Biochemist: The helical surface of this Streptomyces MarR family transcriptional regulator mixes leucine and methionine with arginine and glutamate. How can a nanobody cover the greasy patches while satisfying the charges beside them?

The target is: MGAMETERLVLEEVVPALESLMVLWSRAQEALGTAVSPAQMRALSVVSAQEGLNLGALAEALGTIPSVASRLCDRLQAAGLIEREVEPTNRRQVTLRLARHGRLLLESLRMERARQLSEVLAAMAPQDRAAFVQGLLAFEGAAGPAEESAARREPA

The starting nanobody, numbered sequentially, is: QVQLVESGGGLVQAGGSLRLSCAASGRTDDILAVGWFRQAPGKEREFVAAINWVVSITYYADSVKGRFTISRDNAKNTVYLQMNSLKPEDTAVYYCAAMLSSRGGYDSPSAVDYWGQGTQVTVSS

In silico complex, binder last:
């Protein structure tokens, strides 16, 4: 059994399973019934993970241009979900943080995701459940998105 | 500080209905969810139902699903538990509970930040 055959089988099985997982992940947001779009929710999640980031850093984390990130921030701020702060020593430096309602909305999403995932995990055999969790934790350790963001912030 | 005051408990015959109320006051802006737990004599507190305060999604224990309905009145900061088709095994002290974070989920007593004093529900045969 060669490495090429193993890679082919993983791609044929793993990718479809991940696509199914992503459908489940998206359904949790739909269940919340909020007017906040998926793009706005992604932006809110980035701000939550990196409070104090500026607009440029947000655009980089989202993989988009500053004008799009700016419009997402305007809508989130208008919805009371984030706040902008001007640095006391640099009035052009604006940083982003969660507002109270933004934190509560993200916690509501986390709770609903946990509920839906718990139903699926409960249907799995115990050994498969343990392997899935172990694999997810190993994947997280190998694929840290914060490493990519930190590399983008290094001085030239 | 959140204060929770329950009302509406009492004695009811099996098959009957009862409506519990929980009025929340104080710093209610930080509430993520409000729910109901119950404790029968000699047993641990068990989850009954909860409603998310932000997006109004409801959750139910399997033992009450289809019989109980949780709802809220935003104008009064009040949560209701409508209990229909009551059974003797529903007899318990019912506690209102408020959660300020998702750290333990909606169905864990250890995740509850504030408890009410409880109201007795007794269902006779």
């Amino acid at each position: 059994m060669g490495a090429m055959e193993t890679e082919r089988l993983v791609l044929e099985e793993v990718v479809p399973a991940l696509e199914s997982l992503m459908v489940l992940w998206s359904r949790a947001q739909e269940a919340l019934g909020t007017a906040v779009s998926p793009a706005q929710m992604r932006a809110l999640s980035v701000v939550s993970a990196q409070e104090g980031l500026n607009l440029g850093a947000l655009a980089e984390a989202l993989g988009t241009i500053p004008s799009v990130a700016s419009r997402l921030c305007d809508r989130l701020q208008a919805a009371g979900l984030i706040e902008r702060e001007v640095e006391p020593t640099n009035r052009r430096q604006v940083t982003l943080r969660l507002a109270r309602h933004g934190r509560l909305l993200l916690e509501s999403l986390r709770m609903e995701r946990a509920r839906q995932l718990s139903e699926v995990l409960a249907a799995m055999a115990p050994q498969d459940r343990a392997a899935f969790v172990q694999g997810l934790l190993a994947f997280e350790g190998a694929a840290g998105p914060a490493e990519e963001s930190a590399a983008r912030r290094e001085p030239a | 500080q959140v204060q929770l005051v329950e009302s509406g408990g009492g004695l009811v015959q099996a098959g009957g209905s009862l409506r519990l109320s929980c009025a929340a006051s104080g710093r209610t802006d930080d509430i993520l969810a409000v729910g109901w737990f119950r404790q029968a004599p000699g047993k641990e507190r068990e989850f009954v139902a909860a409603i998310n305060w932000v997006v109004s999604i409801t959750y139910y224990a399997d033992s009450v699903k289809g019989r109980f309905t949780i709802s809220r009145d935003n104008a009064k900061n009040t949560v209701y538990l409508q209990m229909n088709s009551l059974k003797p095994e529903d007899t318990a002290v019912y506690y209102c509970a408020a959660m300020l974070s998702s750290r333990g989920g909606y169905d864990s007593p250890s995740a509850v930040d504030y408890w009410g004093q409880g109201t007795q529900v007794t269902v006779s045969s």

Structural biologist: Every structure and binding effect here is computed, and none of these binders has been made or assayed. Each trial mutates the running best and is compared with it.

Biochemist: What does p.Ile57Ala do in the binder's CDR2?

Structural biologist: It is predicted to leave binding about the same. Ile57 rests against target Leu32, whereas the shorter alanine makes no lasting contact, and binder Tyr106 loses target Arg115. That packing seems dispensable here, but the starting design stays.

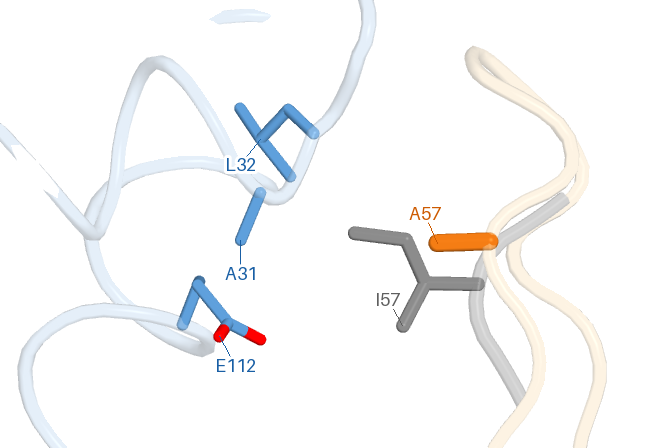
Binder p.Ile57Ala near target Ala31, Leu32 and Glu112, with the old side chain gray, the new one orange and target residues blue. The close-ups each come from a single predicted structure, whose polar contacts are dashed; the text goes by what most predictions agree on, which may be fewer bonds.

Biochemist: And p.Val54Ser with p.Val55Ile, in the same loop?

Structural biologist: The pair is predicted to bind far worse, with no reliable pose. Val54 originally covers target Leu104 and Leu105, and Val55 meets target Leu32. Polar serine may suit those leucines poorly, or isoleucine may crowd them.

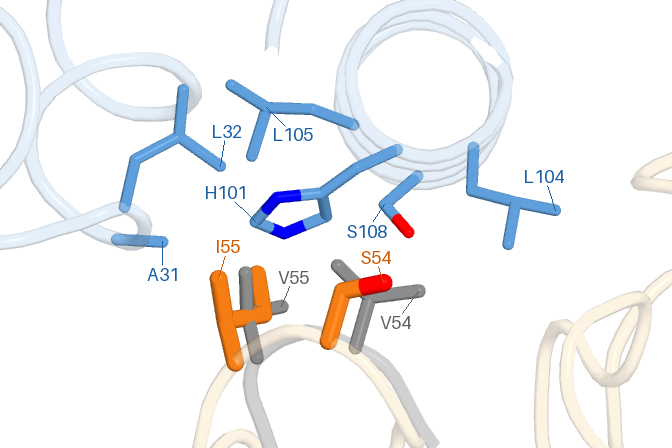
Binder p.Val54Ser and p.Val55Ile near target Leu32, Leu104 and Leu105.

Biochemist: What about p.Val55Ala with p.Ser102Pro in CDR3?

Structural biologist: The calculation strongly disfavors them and finds no convincing complex. Ser102 lies against target Glu107 and Met111, its backbone hydrogen-bonded to Glu107. Proline could disrupt that bond, while alanine offers target Leu32 less surface.

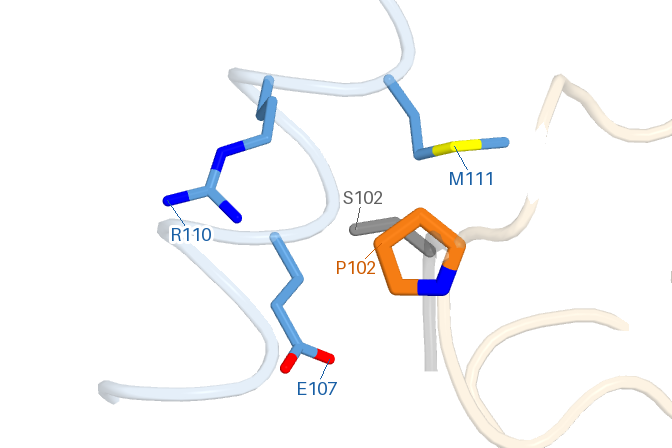
Binder p.Ser102Pro beside target Glu107, Arg110 and Met111.

Biochemist: Suppose p.Ser102Pro comes with p.Val54Leu?

Structural biologist: Predicted binding falls sharply, and the pose is uncertain. Leucine keeps position 54 hydrophobic for the target's leucines, but the accompanying proline prevents judging it separately.

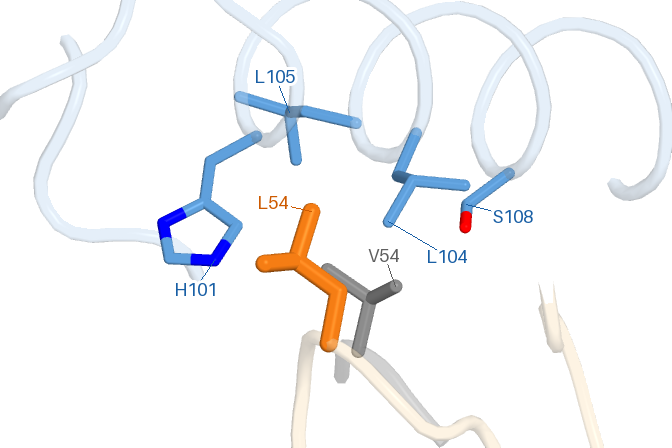
Binder p.Val54Leu near target His101, Leu104 and Leu105.

Biochemist: How does p.Ser101Gly fare in CDR3?

Structural biologist: It is predicted to destabilize the complex greatly, leaving no dependable pose. Ser101 only grazes target Glu107, so contacts hardly explain this. Glycine may make the loop too flexible.

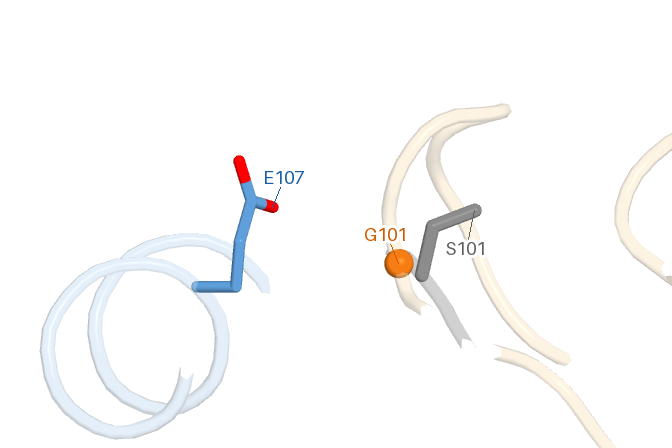
Binder p.Ser101Gly beside target Glu107.

Biochemist: And p.Leu100Phe with p.Ser102Asn on either side of it?

Structural biologist: Together they are predicted to diminish binding severely, with no credible placement. Leu100 just brushes target Arg103 and Leu104, while Ser102 sits against target Glu107. Both replacements are bulkier, and either might displace the loop.

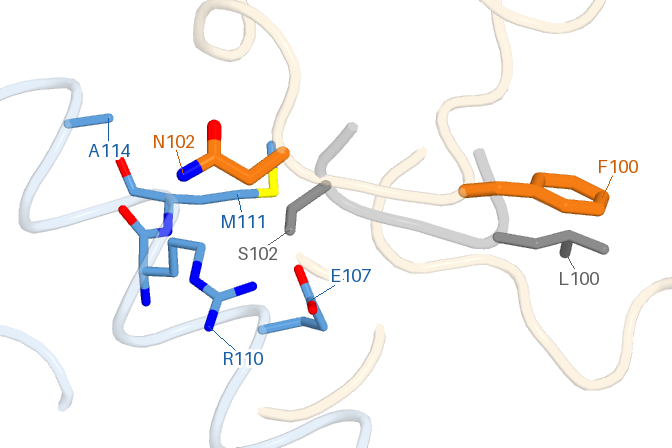
Binder p.Leu100Phe and p.Ser102Asn with target Glu107, Arg110 and Met111.

Biochemist: What happens with p.Asn52Leu and p.Ser56Asp in CDR2?

Structural biologist: This design is predicted to bind far better and becomes the running best. Leu52 packs against target Ser108, replacing the hydrogen bond from Asn52. Position 56 has no persistent contact before or after. New packing joins binder Asp30 to target Arg100, binder Val54 to target His101, and binder Ile57 to target Ala31. Leucine may seat the loop more snugly and cost less to desolvate, but neither mutation can be credited alone.

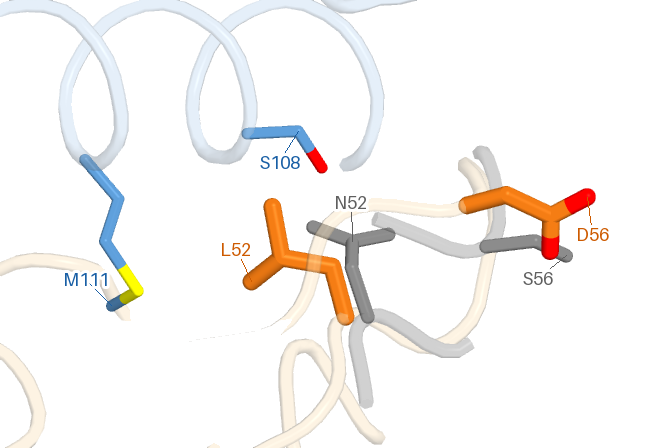
Binder p.Asn52Leu and p.Ser56Asp with target Ser108 and Met111.

Biochemist: On that background, what does p.Leu32Asn do in the binder's CDR1?

Structural biologist: It is heavily disfavored by the calculation, and no trustworthy pose emerges. Binder Leu32 nestles among target Leu104, Glu107, Ser108 and Met111. A similarly sized polar amide probably cannot replace that hydrophobic packing.

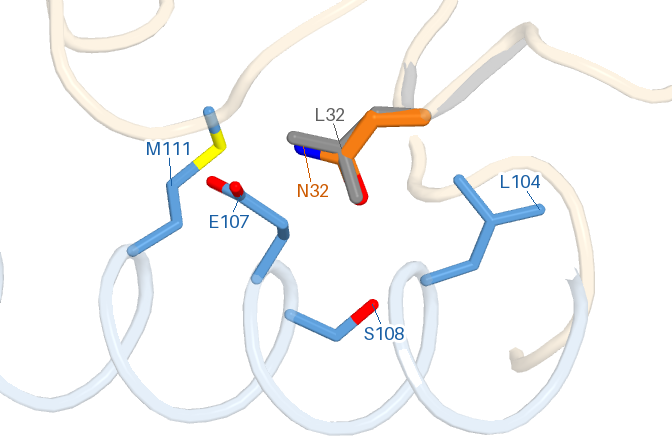
Binder p.Leu32Asn, overlaid on the earlier pose, among target Leu104, Glu107, Ser108 and Met111.

Biochemist: How about p.Leu52Val with p.Tyr106Ser in CDR3?

Structural biologist: They are predicted to bind much worse, without a settled pose. Leu52 reaches target Ser108, and the Tyr106 ring lies against target Met111 and Arg115. Both side chains shrink, so either could leave a gap.

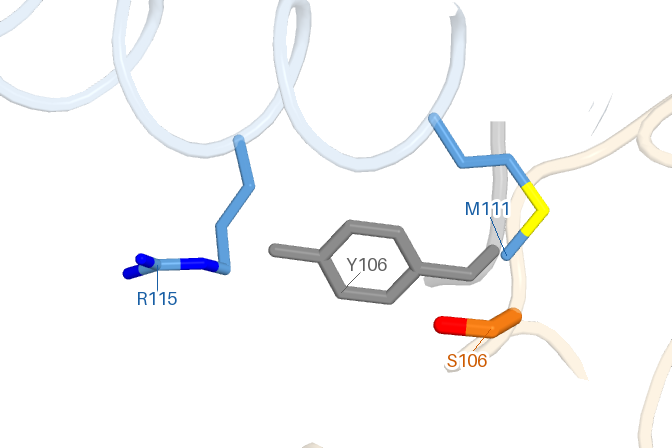
Binder p.Tyr106Ser near target Met111 and Arg115.

Biochemist: And p.Tyr59Glu in CDR2?

Structural biologist: A large loss of binding is predicted, with no clear pose. Tyr59 now packs against target Met111 and Arg115 and hydrogen-bonds to target Glu112. Glutamate gives up the ring and might repel Glu112.

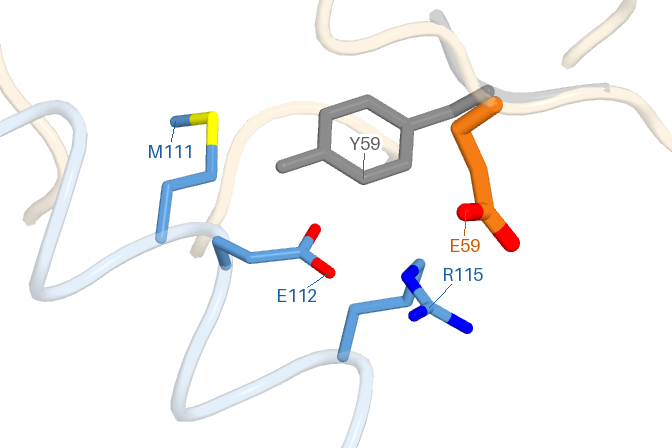
Binder p.Tyr59Glu, overlaid on the earlier pose, near target Met111, Glu112 and Arg115.

Biochemist: What of p.Tyr59Arg together with p.Leu32Tyr?

Structural biologist: These are predicted to destabilize the complex severely, and the pose is again unresolved. Arginine loses the ring and brings positive charge near target Arg115. Tyrosine may overfill binder Leu32's place beside target Met111. Either could be responsible.

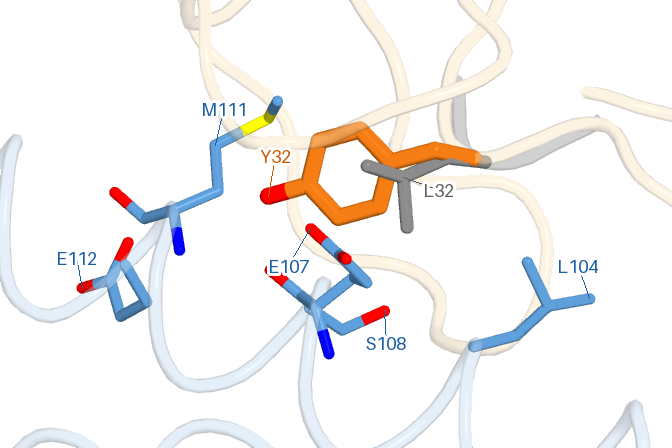
Binder p.Leu32Tyr, overlaid on the earlier pose, among target Leu104, Glu107, Ser108, Met111 and Glu112.

Biochemist: And p.Leu32Val with p.Val54Thr?

Structural biologist: That variant is predicted to bind worse. Binder Val32 keeps target Glu107 and Met111 but misses Leu104 and Ser108. Thr54 abandons target His101 and Leu104, only skimming Ser108. Binder Ala33 gains target Met111, while binder Asp30 loses its packing against target Arg100. Both mutated positions release target Leu104, which plausibly matters.

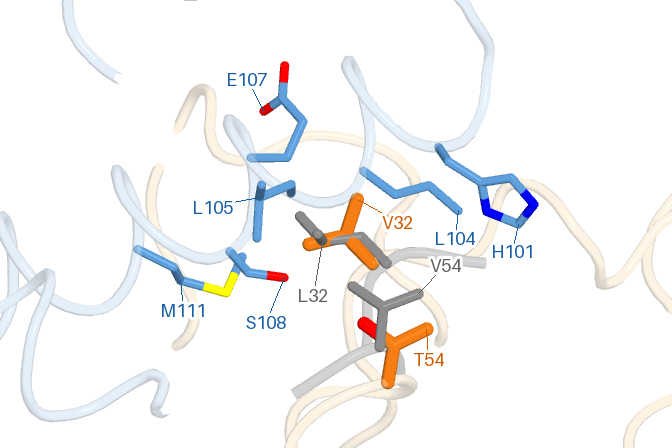
Binder p.Leu32Val and p.Val54Thr near target His101, Leu104, Glu107, Ser108 and Met111.

Biochemist: What does p.Ser102Pro do by itself?

Structural biologist: It is predicted to diminish binding greatly. Ser102 now hydrogen-bonds to target Glu107 through both backbone and side chain. Proline, lacking an amide hydrogen and a hydroxyl, still touches Glu107 but loses those bonds and target Met111. Binder Leu100 also loses its backbone hydrogen bond to target Arg103, and binder Leu32 and Val55 lose target Leu104 and Leu32, respectively, suggesting a wider shift.

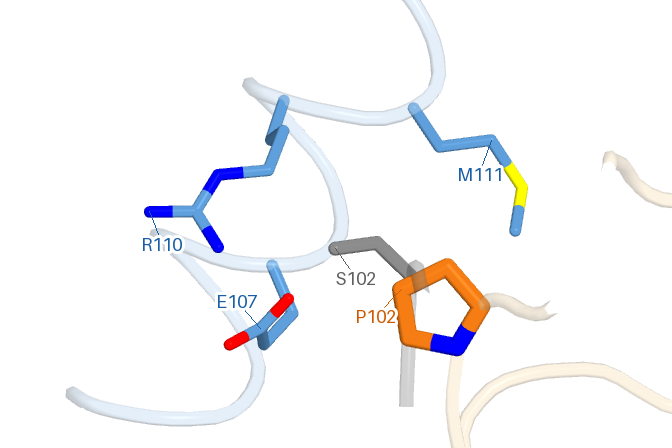
Binder p.Ser102Pro with target Glu107, Arg110 and Met111.

Biochemist: How does p.Trp53Arg fare in CDR2?

Structural biologist: It is predicted to boost binding and becomes the running best. Trp53 has no stable target contact, Arg53 merely grazes target Leu104, and binder Asp30 stops packing against target Arg100. The contacts don't explain the gain.

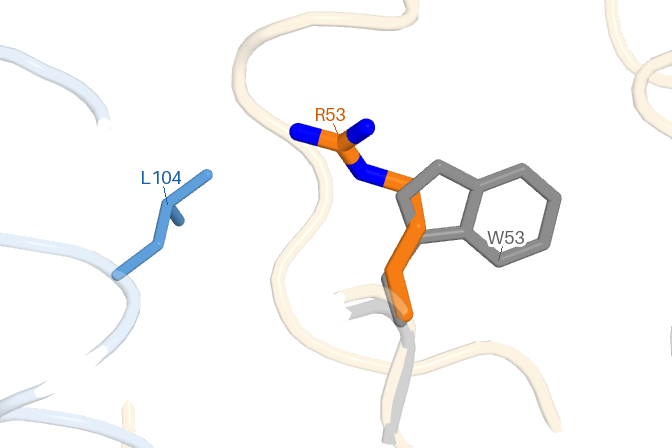
Binder p.Trp53Arg near target Leu104.

Biochemist: With that carried forward, what about p.Ser102Asp?

Structural biologist: The calculation disfavors it strongly and yields no reliable pose. Where serine hydrogen-bonds to target Glu107, aspartate presents another negative charge, which probably repels it.

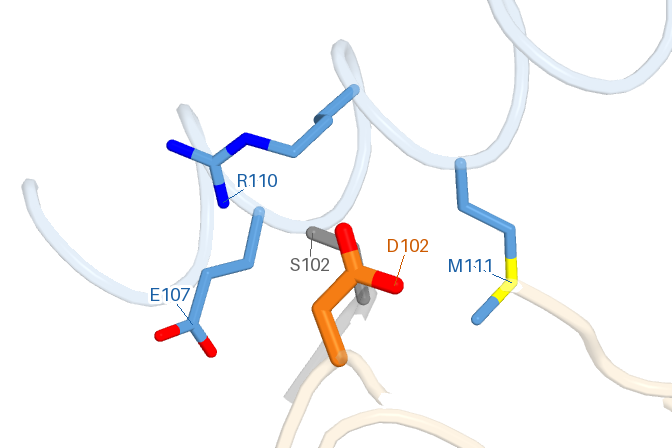
Binder p.Ser102Asp beside target Glu107, Arg110 and Met111.

Biochemist: And p.Ser102Asp with p.Leu100Gln?

Structural biologist: This pair is also predicted to bind far worse. Gln100 preserves the backbone hydrogen bond to target Arg103, which needs no particular side chain. Asp102 touches target Met111 but loses Glu107 entirely, consistent with repulsion.

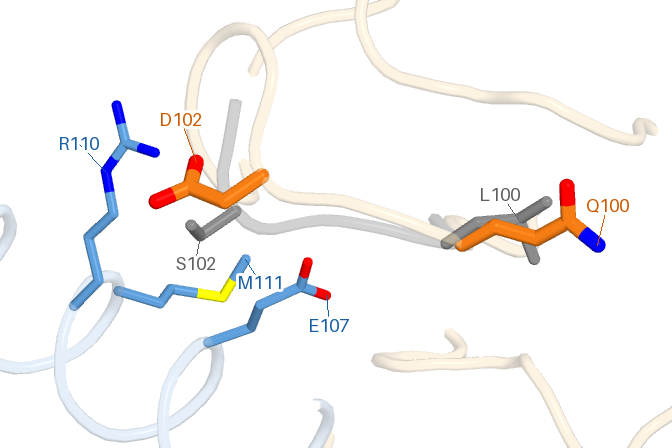
Binder p.Leu100Gln and p.Ser102Asp with target Glu107, Arg110 and Met111.

Biochemist: Which design comes out best overall?

Structural biologist: The one carrying p.Asn52Leu, p.Trp53Arg and p.Ser56Asp. It is predicted to bind far better than the start, though its modelled interface is only moderately confident.

Its sequence is: QVQLVESGGGLVQAGGSLRLSCAASGRTDDILAVGWFRQAPGKEREFVAAILRVVDITYYADSVKGRFTISRDNAKNTVYLQMNSLKPEDTAVYYCAAMLSSRGGYDSPSAVDYWGQGTQVTVSS

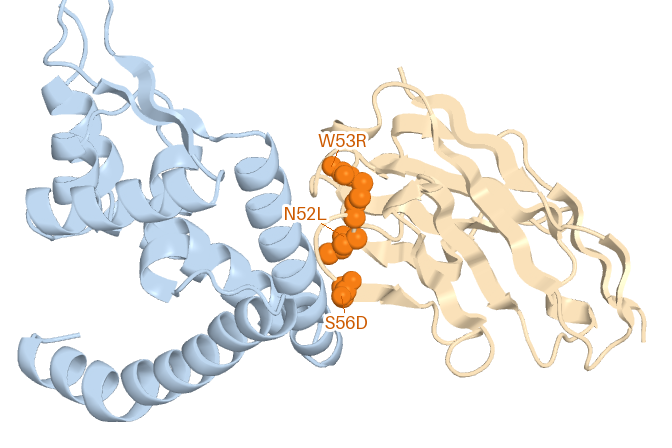
The whole final complex, with the target pale blue, the binder pale orange and side chains that differ from the start as orange spheres.

Biochemist: So what does this target want from a binder?

Structural biologist: The predictions favor hydrophobic packing bordered by well-matched polar groups. Binder position 32 suits leucine against target Leu104 and Ser108. Position 102 suits a small, uncharged hydrogen-bond donor for target Glu107, namely serine. Position 59 suits tyrosine, spanning target Met111, Glu112 and Arg115. Leu52 with Asp56 is favored as a pair, and Arg53 for unclear reasons.

Binder Val54, Val55 and Tyr106 add packing, though their roles are never isolated. Binder Asp29 and Asp30, never varied, form salt bridges to target Arg100, with Asp30 also reaching target Arg103. In the binder, the predictions argue against asparagine at 32, glutamate at 59, glycine at 101, and proline or aspartate at 102.